# Substitutions in a minibinder against a DUF4183 domain

The surface covered by the binder consisted mainly of β-strands, with exposed hydrophobic side chains, a lysine at one end and a short helical turn nearby. It belonged to a DUF4183 domain-containing protein from a Euryarchaeota archaeon, and the binder was a 63-residue miniprotein.

Target sequence: MAIGGVERLTLMTPTCAHSVGSDVSITVPGPGMIVAYAKVWVALDHTAGSTDQIVITVNATTICTRDLWAGDALASFSLPTDYYYYNVPVVRPFAIAAAGTYTYGVNGVMLQGASPGDGIHKSVLLLVFYPG

Starting binder: MKIKLKRIRKKKNGNTVYDFLDEKGFQYAALNLSDESDLPDAIKFLEDLGFEIDEVEDEDDDD

Backbone model:
């Protein structure tokens, strides 16, 4: 889907992918912490009998490591064949050593059950700077 | 004491980006929305953190 000729849907596969349209930059006056607060609306294209699992991260580069700071969603093998929608939250702090411009974006990957309809449909990415 | 931030709206690749600047021009928050209907909740979140959000005096859409 495109709005004004720009695609906002990012399809998810077993390969970590960056949601380019999700990027936001913040220019901070000194050291401190940048905390990313994201809500990412995803669709899982589910077939009964398989488990679908998506991992969502916020990073400065395309990294989908499933750790404490990542979010995920899962459609159980026991659910009927259908599309399932989840609003995946991610909260992640980044320590900042100096003034500068820092850019972060949303990444995603299918850990299991990748299907053609898996994807990110919309996102909110908020960066807040805490000096210190 | 609340930190006052000016909100500057910009368009970027079908998304809407907001910069939140103090009176000296330092940026304390930045927001990317794929859907502008989510803006009130994001503003509420910033206000709950202790910011006071003022709209930009002259809003132009930028690329």
């Amino acid at each position: 889907m495109a709005i004004g000729g720009v695609e906002r849907l990012t399809l998810m596969t077993p390969t970590c992918a960056h949601s380019v349209g999700s990027d936001v930059s913040i220019t901070v006056p000194g050291p401190g912490m940048i905390v990313a607060y994201a809500k990412v609306w995803v669709a899982l294209d589910h077939t009964a009998g398989s488990t679908d699992q998506i991992v969502i991260t916020v990073n400065a580069t395309t990294i989908c490591t499933r750790d404490l700071w990542a979010g995920d969603a899962l459609a159980s093998f026991s659910l009927p064949t259908d599309y399932y929608y989840y609003n995946v939250p991610v909260v992640r702090p980044f320590a900042i050593a100096a003034a500068g411009t820092y850019t972060y974006g949303v990444n995603g990957v299918m850990l299991q059950g990748a299907s053609p309809g898996d994807g990110i449909h919309k996102s909110v990415l908020l960066l807040v700077f805490y000096p210190g | 004491m609340k930190i006052k931030l000016k909100r500057i709206r910009k368009k970027k690749n079908g998304n809407t980006v907001y910069d939140f600047l103090d009176e000296k021009g330092f940026q304390y928050a930045a927001l990317n929305l794929s859907d502008e209907s989510d803006l009130p909740d994001a503003i509420k979140f910033l206000e709950d953190l202790g910011f006071e959000i003022d709209e930009v005096e002259d809003e132009d859409d930028d690329d």

All structures and binding changes were computed predictions rather than measurements. Each step made one or more substitutions in the parent sequence, meaning the best design up to that point.

## The paired strand and its neighbors

In the starting model, binder residues 28 to 34, the third strand and the start of the following loop, paired backbone to backbone with the target strand running from Ser123 to Phe129. The binder's helix covered the adjoining side chains.

Introduced into the parent sequence, Ser34Asn impaired predicted binding. The binder's serine had rested against target Lys122 and hydrogen-bonded to the backbone of Ser123. The variant could not be placed reliably, so it remained an inference that asparagine was too long for this geometry.

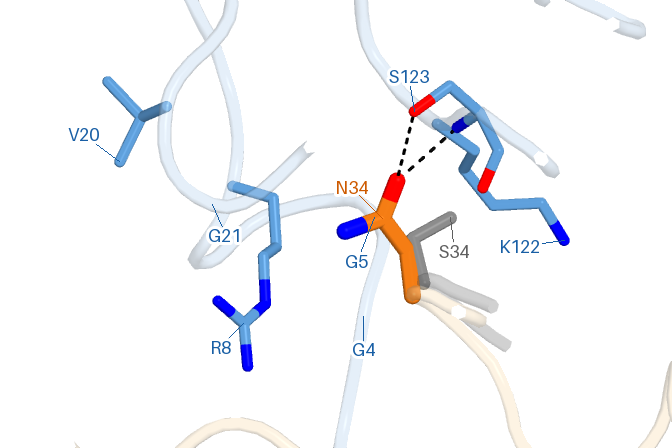
Ser34Asn near target Lys122 and Ser123, with the old side chain in gray, the new one in orange and target residues in blue. Here and below, any dashes link polar atoms that lie close in one sampled model; the text follows the consensus of the predictions, so the two can differ.

Following Asn32His, the binder was predicted to hold the target less tightly. Its asparagine had hydrogen-bonded to the backbone of target Gly21, Ser22 and Asp23. No dependable arrangement emerged for histidine, whose ring may be unable to reproduce the bonding of a compact amide.

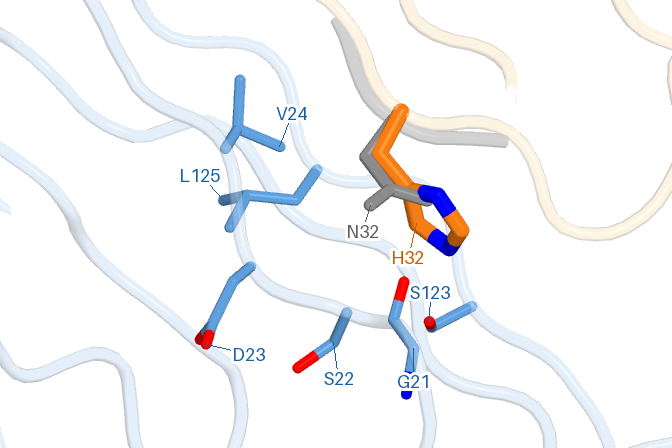
Asn32His beside target Gly21, Ser22, Asp23 and Val24.

The Gln27Tyr/Ser34Trp variant looked like a large setback in the model. Binder Gln27 had lain against target Ile26 and bonded to the backbone of Thr27, at the opposite end of the pairing from binder Ser34. With aromatic rings replacing both polar groups, the docking became uncertain, and neither substitution could be blamed alone.

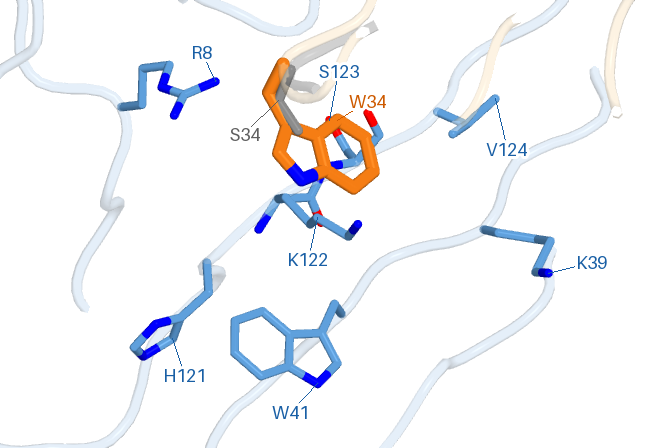
Ser34Trp, with the variant overlaid on the parent's pose, near target Trp41, Lys122 and Ser123.

Ala30Val produced much weaker predicted binding. The binder's alanine had sat mid-strand, touching target Ile26 while its backbone paired with Leu127. Valine ordinarily suits strands, but here it left the complex poorly defined, suggesting too little room for a branched side chain.

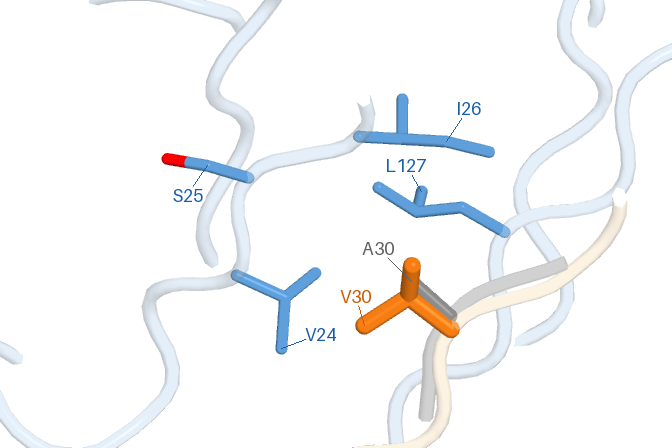
Ala30Val next to target Ile26 and Leu127.

Placed in the binder's second strand, Val17Met reduced modelled binding. The valine had only grazed target Val24, and the variant had no reliable placement. So marginal a contact did not explain the loss.

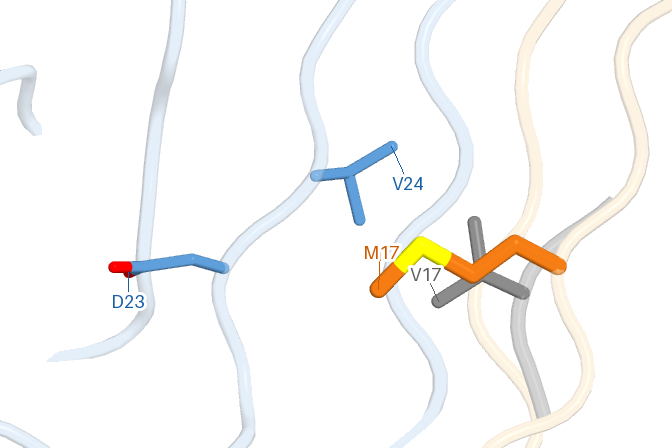
Val17Met near target Asp23 and Val24.

After Tyr28Phe/Ala30Ile, the binder was expected to bind far less tightly. Binder Tyr28 had paired with target Phe129 and leaned on Pro131, while the variant's contacts could not be established. Removal of the hydroxyl was not tested separately, but the result was consistent with crowding by another branched residue at binder position 30.

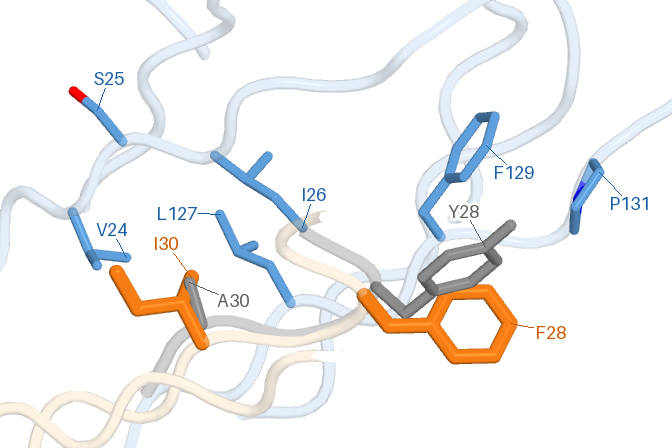
Tyr28Phe/Ala30Ile with target Ile26, Leu127, Phe129 and Pro131.

Asn32Ile/Asp35Thr appeared much worse in the prediction. Isoleucine lacked the amide that had bonded to the target's helical turn, and threonine lacked the charge behind binder Asp35's salt bridge to target Lys122. Either loss could have mattered, and no trustworthy complex was obtained.

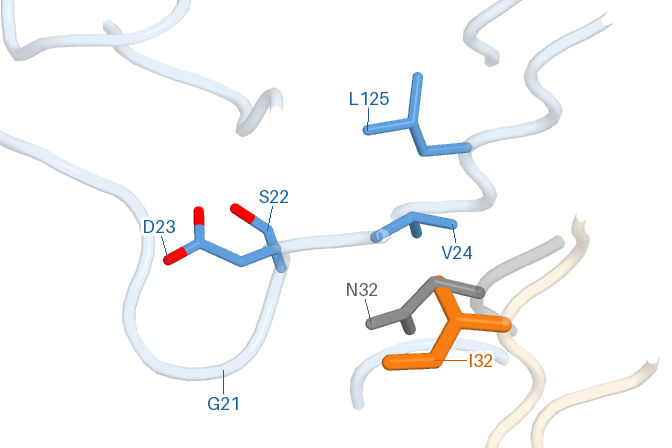
Asn32Ile beside target Gly21, Ser22 and Asp23.

## The edges of the interface and the helix face

Asn15His/Tyr28Arg yielded tighter predicted binding and became the parent sequence. In the binder's second strand, His15 kept the hydrogen bond to the backbone of target Gly21 and added packing against that residue. Binder Arg28 preserved the strand pairing and the contact with target Pro131, and gained a further hydrogen bond to the Phe129 backbone. These additions may have outweighed a lost contact between binder Leu49 and target Val128, although their contributions were not separated.

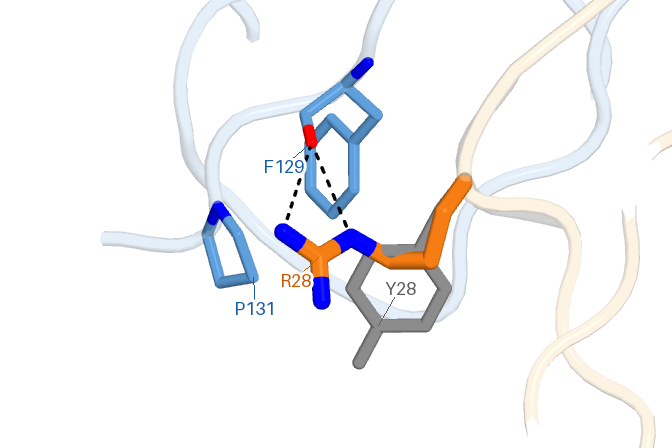
Tyr28Arg against target Phe129 and Pro131.

Swapped into this new parent, Leu33Phe/Ser34Asp severely impaired computed binding. Binder Leu33 had covered target Val124, next to the hydrogen bonds between binder Ser34 and target Ser123. The variant's position was unresolved. The larger ring may have fitted poorly, or aspartate may have failed to replace serine as a hydrogen-bond donor.

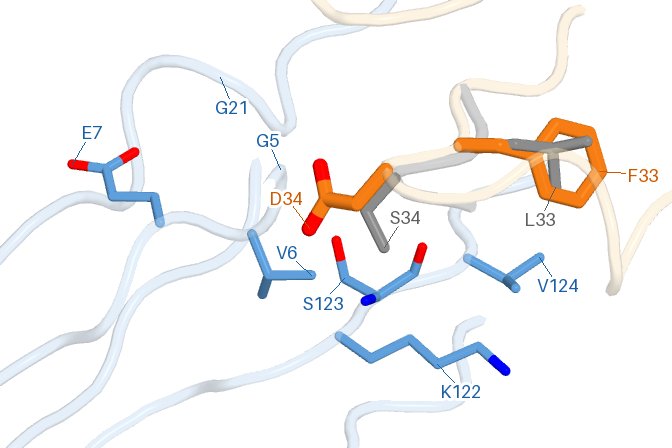
Leu33Phe/Ser34Asp, superimposed on the parent's pose, near target Lys122, Ser123 and Val124.

Following Phe45Val/Leu46Phe in its helix, the binder was predicted to bind much more weakly. Its Phe45 had packed against target Tyr37 and Leu126, whereas valine made no persistent contact. Binder Phe46 still touched target Leu126, as leucine had. Elsewhere, binder Ala30 lost target Ile26, while binder Lys11 and Ser34 gained contacts with target Asp23 and Ser123, respectively. Shortening residue 45 was a plausible cause, but was not isolated.

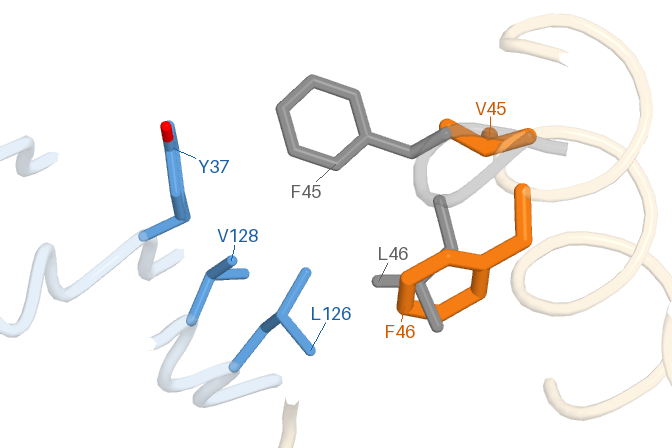
Phe45Val/Leu46Phe facing target Tyr37, Leu126 and Val128.

His15Ser/Phe26Lys looked like a major loss in the model. Binder His15 had engaged target Gly21, and binder Phe26, in a loop, had lain against target Pro29. Replacing both rings probably removed useful packing at opposite edges of the site, though the variant could not be docked with confidence.

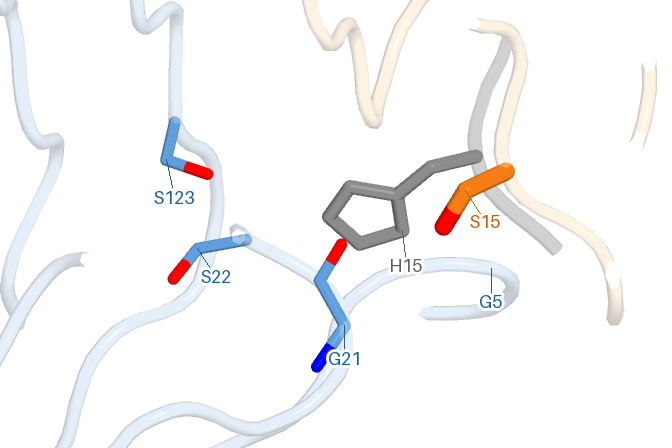
His15Ser, overlaid on the parent's pose, near target Gly21 and Ser22.

## Outlying positions and polar contacts

Glu55Gly produced stronger predicted binding and was carried forward. Neither residue at this binder loop position made a lasting contact with the target, so the interface offered no explanation. An effect on the binder's own conformation or charge was possible.

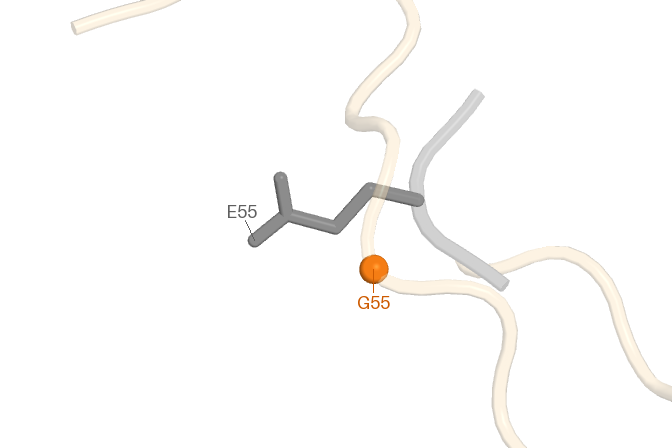
Glu55Gly, with no target residue close enough to be drawn.

Introduced again, now into the updated parent sequence, Asn32His sharply reduced predicted binding. Histidine kept the pairing with target Leu125 and the bond to Gly21, and it packed against the turn, but the hydrogen bonds to Ser22 and Asp23 disappeared. Binder His15 also lost its bond to target Gly21, and binder Asp35 its packing against target Lys122. Both tests of histidine suggested that a ring was a poor replacement for asparagine's amide.

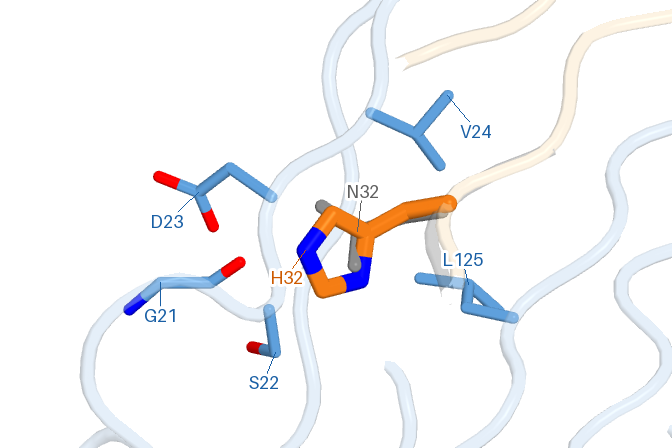
Asn32His among target Gly21, Ser22, Asp23 and Leu125.

With Asp38Asn, the binder was expected to hold the target far less tightly. This aspartate in the binder's helix had formed a salt bridge with target Lys122 and touched Val124. Asparagine maintained neither interaction, and binder Ala29 lost contact with target Val128. Because the two side chains are similar in size, the negative charge was probably what mattered.

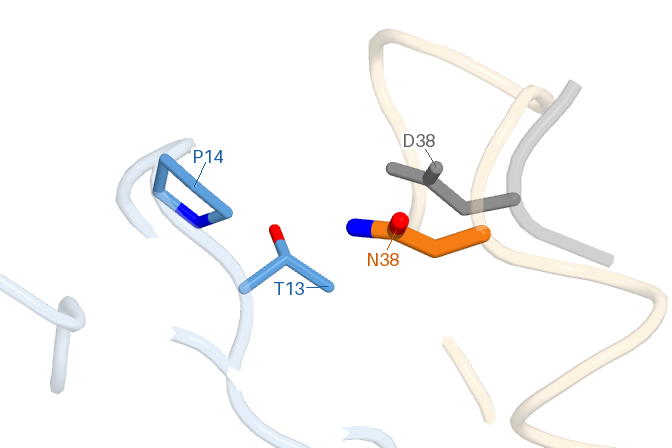
Asp38Asn, with the parent binder overlaid on the new pose, near target Thr13 and Pro14.

The Leu21Tyr variant looked like an improvement in the prediction and became the parent sequence. This position in the binder's second strand had no stable target contact before or after. The only contact change, loss of packing between binder Ala29 and target Val128, did not account for the gain.

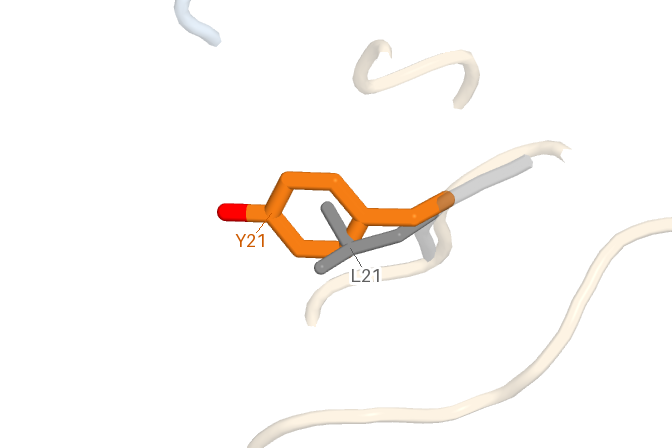
Leu21Tyr, with no target residue within drawing range.

## The patch around target Leu126

Leu31Ala resulted in much weaker computed binding. Alanine, in the binder's paired strand, still touched target Leu126, and binder Ala29 regained target Val128. However, binder Ala30 lost target Ile26, and binder Lys11 lost the hydrogen bonds it had by then formed to the backbone of target Gly21 and Asp23. Leucine's bulk may therefore have helped seat the binder as a whole.

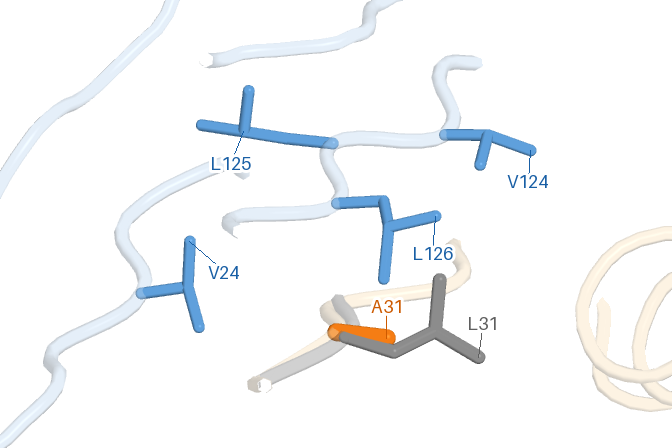
Leu31Ala near target Val124, Leu125 and Leu126.

Swapped into the parent sequence, Phe45Arg left predicted binding about the same and was not retained. Arginine kept the contact with target Tyr37 but not that with Leu126. Its long chain and flat guanidinium group can lie against an aromatic ring. Together with the earlier valine variant, this suggested that reaching Tyr37 mattered more than being hydrophobic.

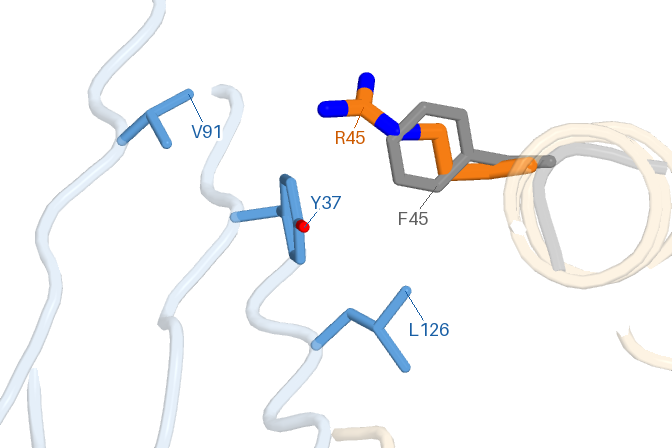
Phe45Arg beside target Tyr37, Val91 and Leu126.

## The interface as a whole

The best design carried Asn15His/Leu21Tyr/Tyr28Arg/Glu55Gly. It was predicted to bind far better than the starting binder, and its interface was modelled with confidence.

Final binder: MKIKLKRIRKKKNGHTVYDFYDEKGFQRAALNLSDESDLPDAIKFLEDLGFEIDGVEDEDDDD

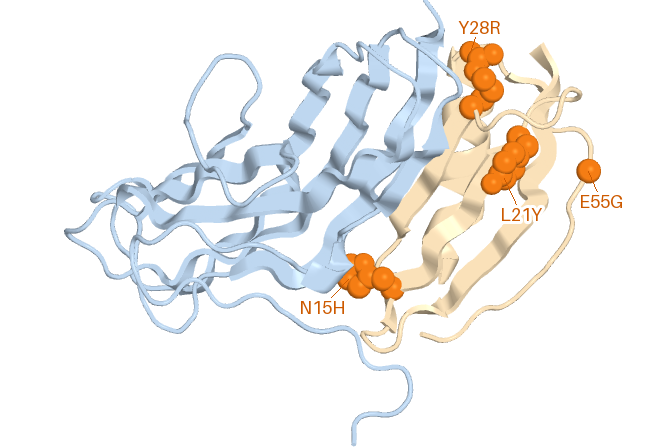
The final complex, with the target in pale blue, the binder in pale orange and side chains that differ from the start as orange spheres.

The predictions favored a binder strand paired along target Ser123 to Phe129, with a small alanine at binder position 30 and a full-sized leucine at 31. Polar contacts were best served by binder Asn32 against the target's helical turn, Ser34 against target Ser123, and an acidic Asp38, accompanied by Asp35, beside target Lys122. At the edges, binder His15 and Arg28 were favored as a pair, while position 45 accepted either phenylalanine or arginine against target Tyr37. Binder Tyr21 and Gly55 helped without lasting target contacts.

The predictions disfavored branching at binder position 30, shortening at 31, replacing the amide at 32, enlarging 34, neutralizing 38 and placing methionine at 17. Substitutions at 26, 27, 33, 35 and 46, like serine at 15 and valine at 45, fared poorly but were tested only in pairs, so the case against each was less certain.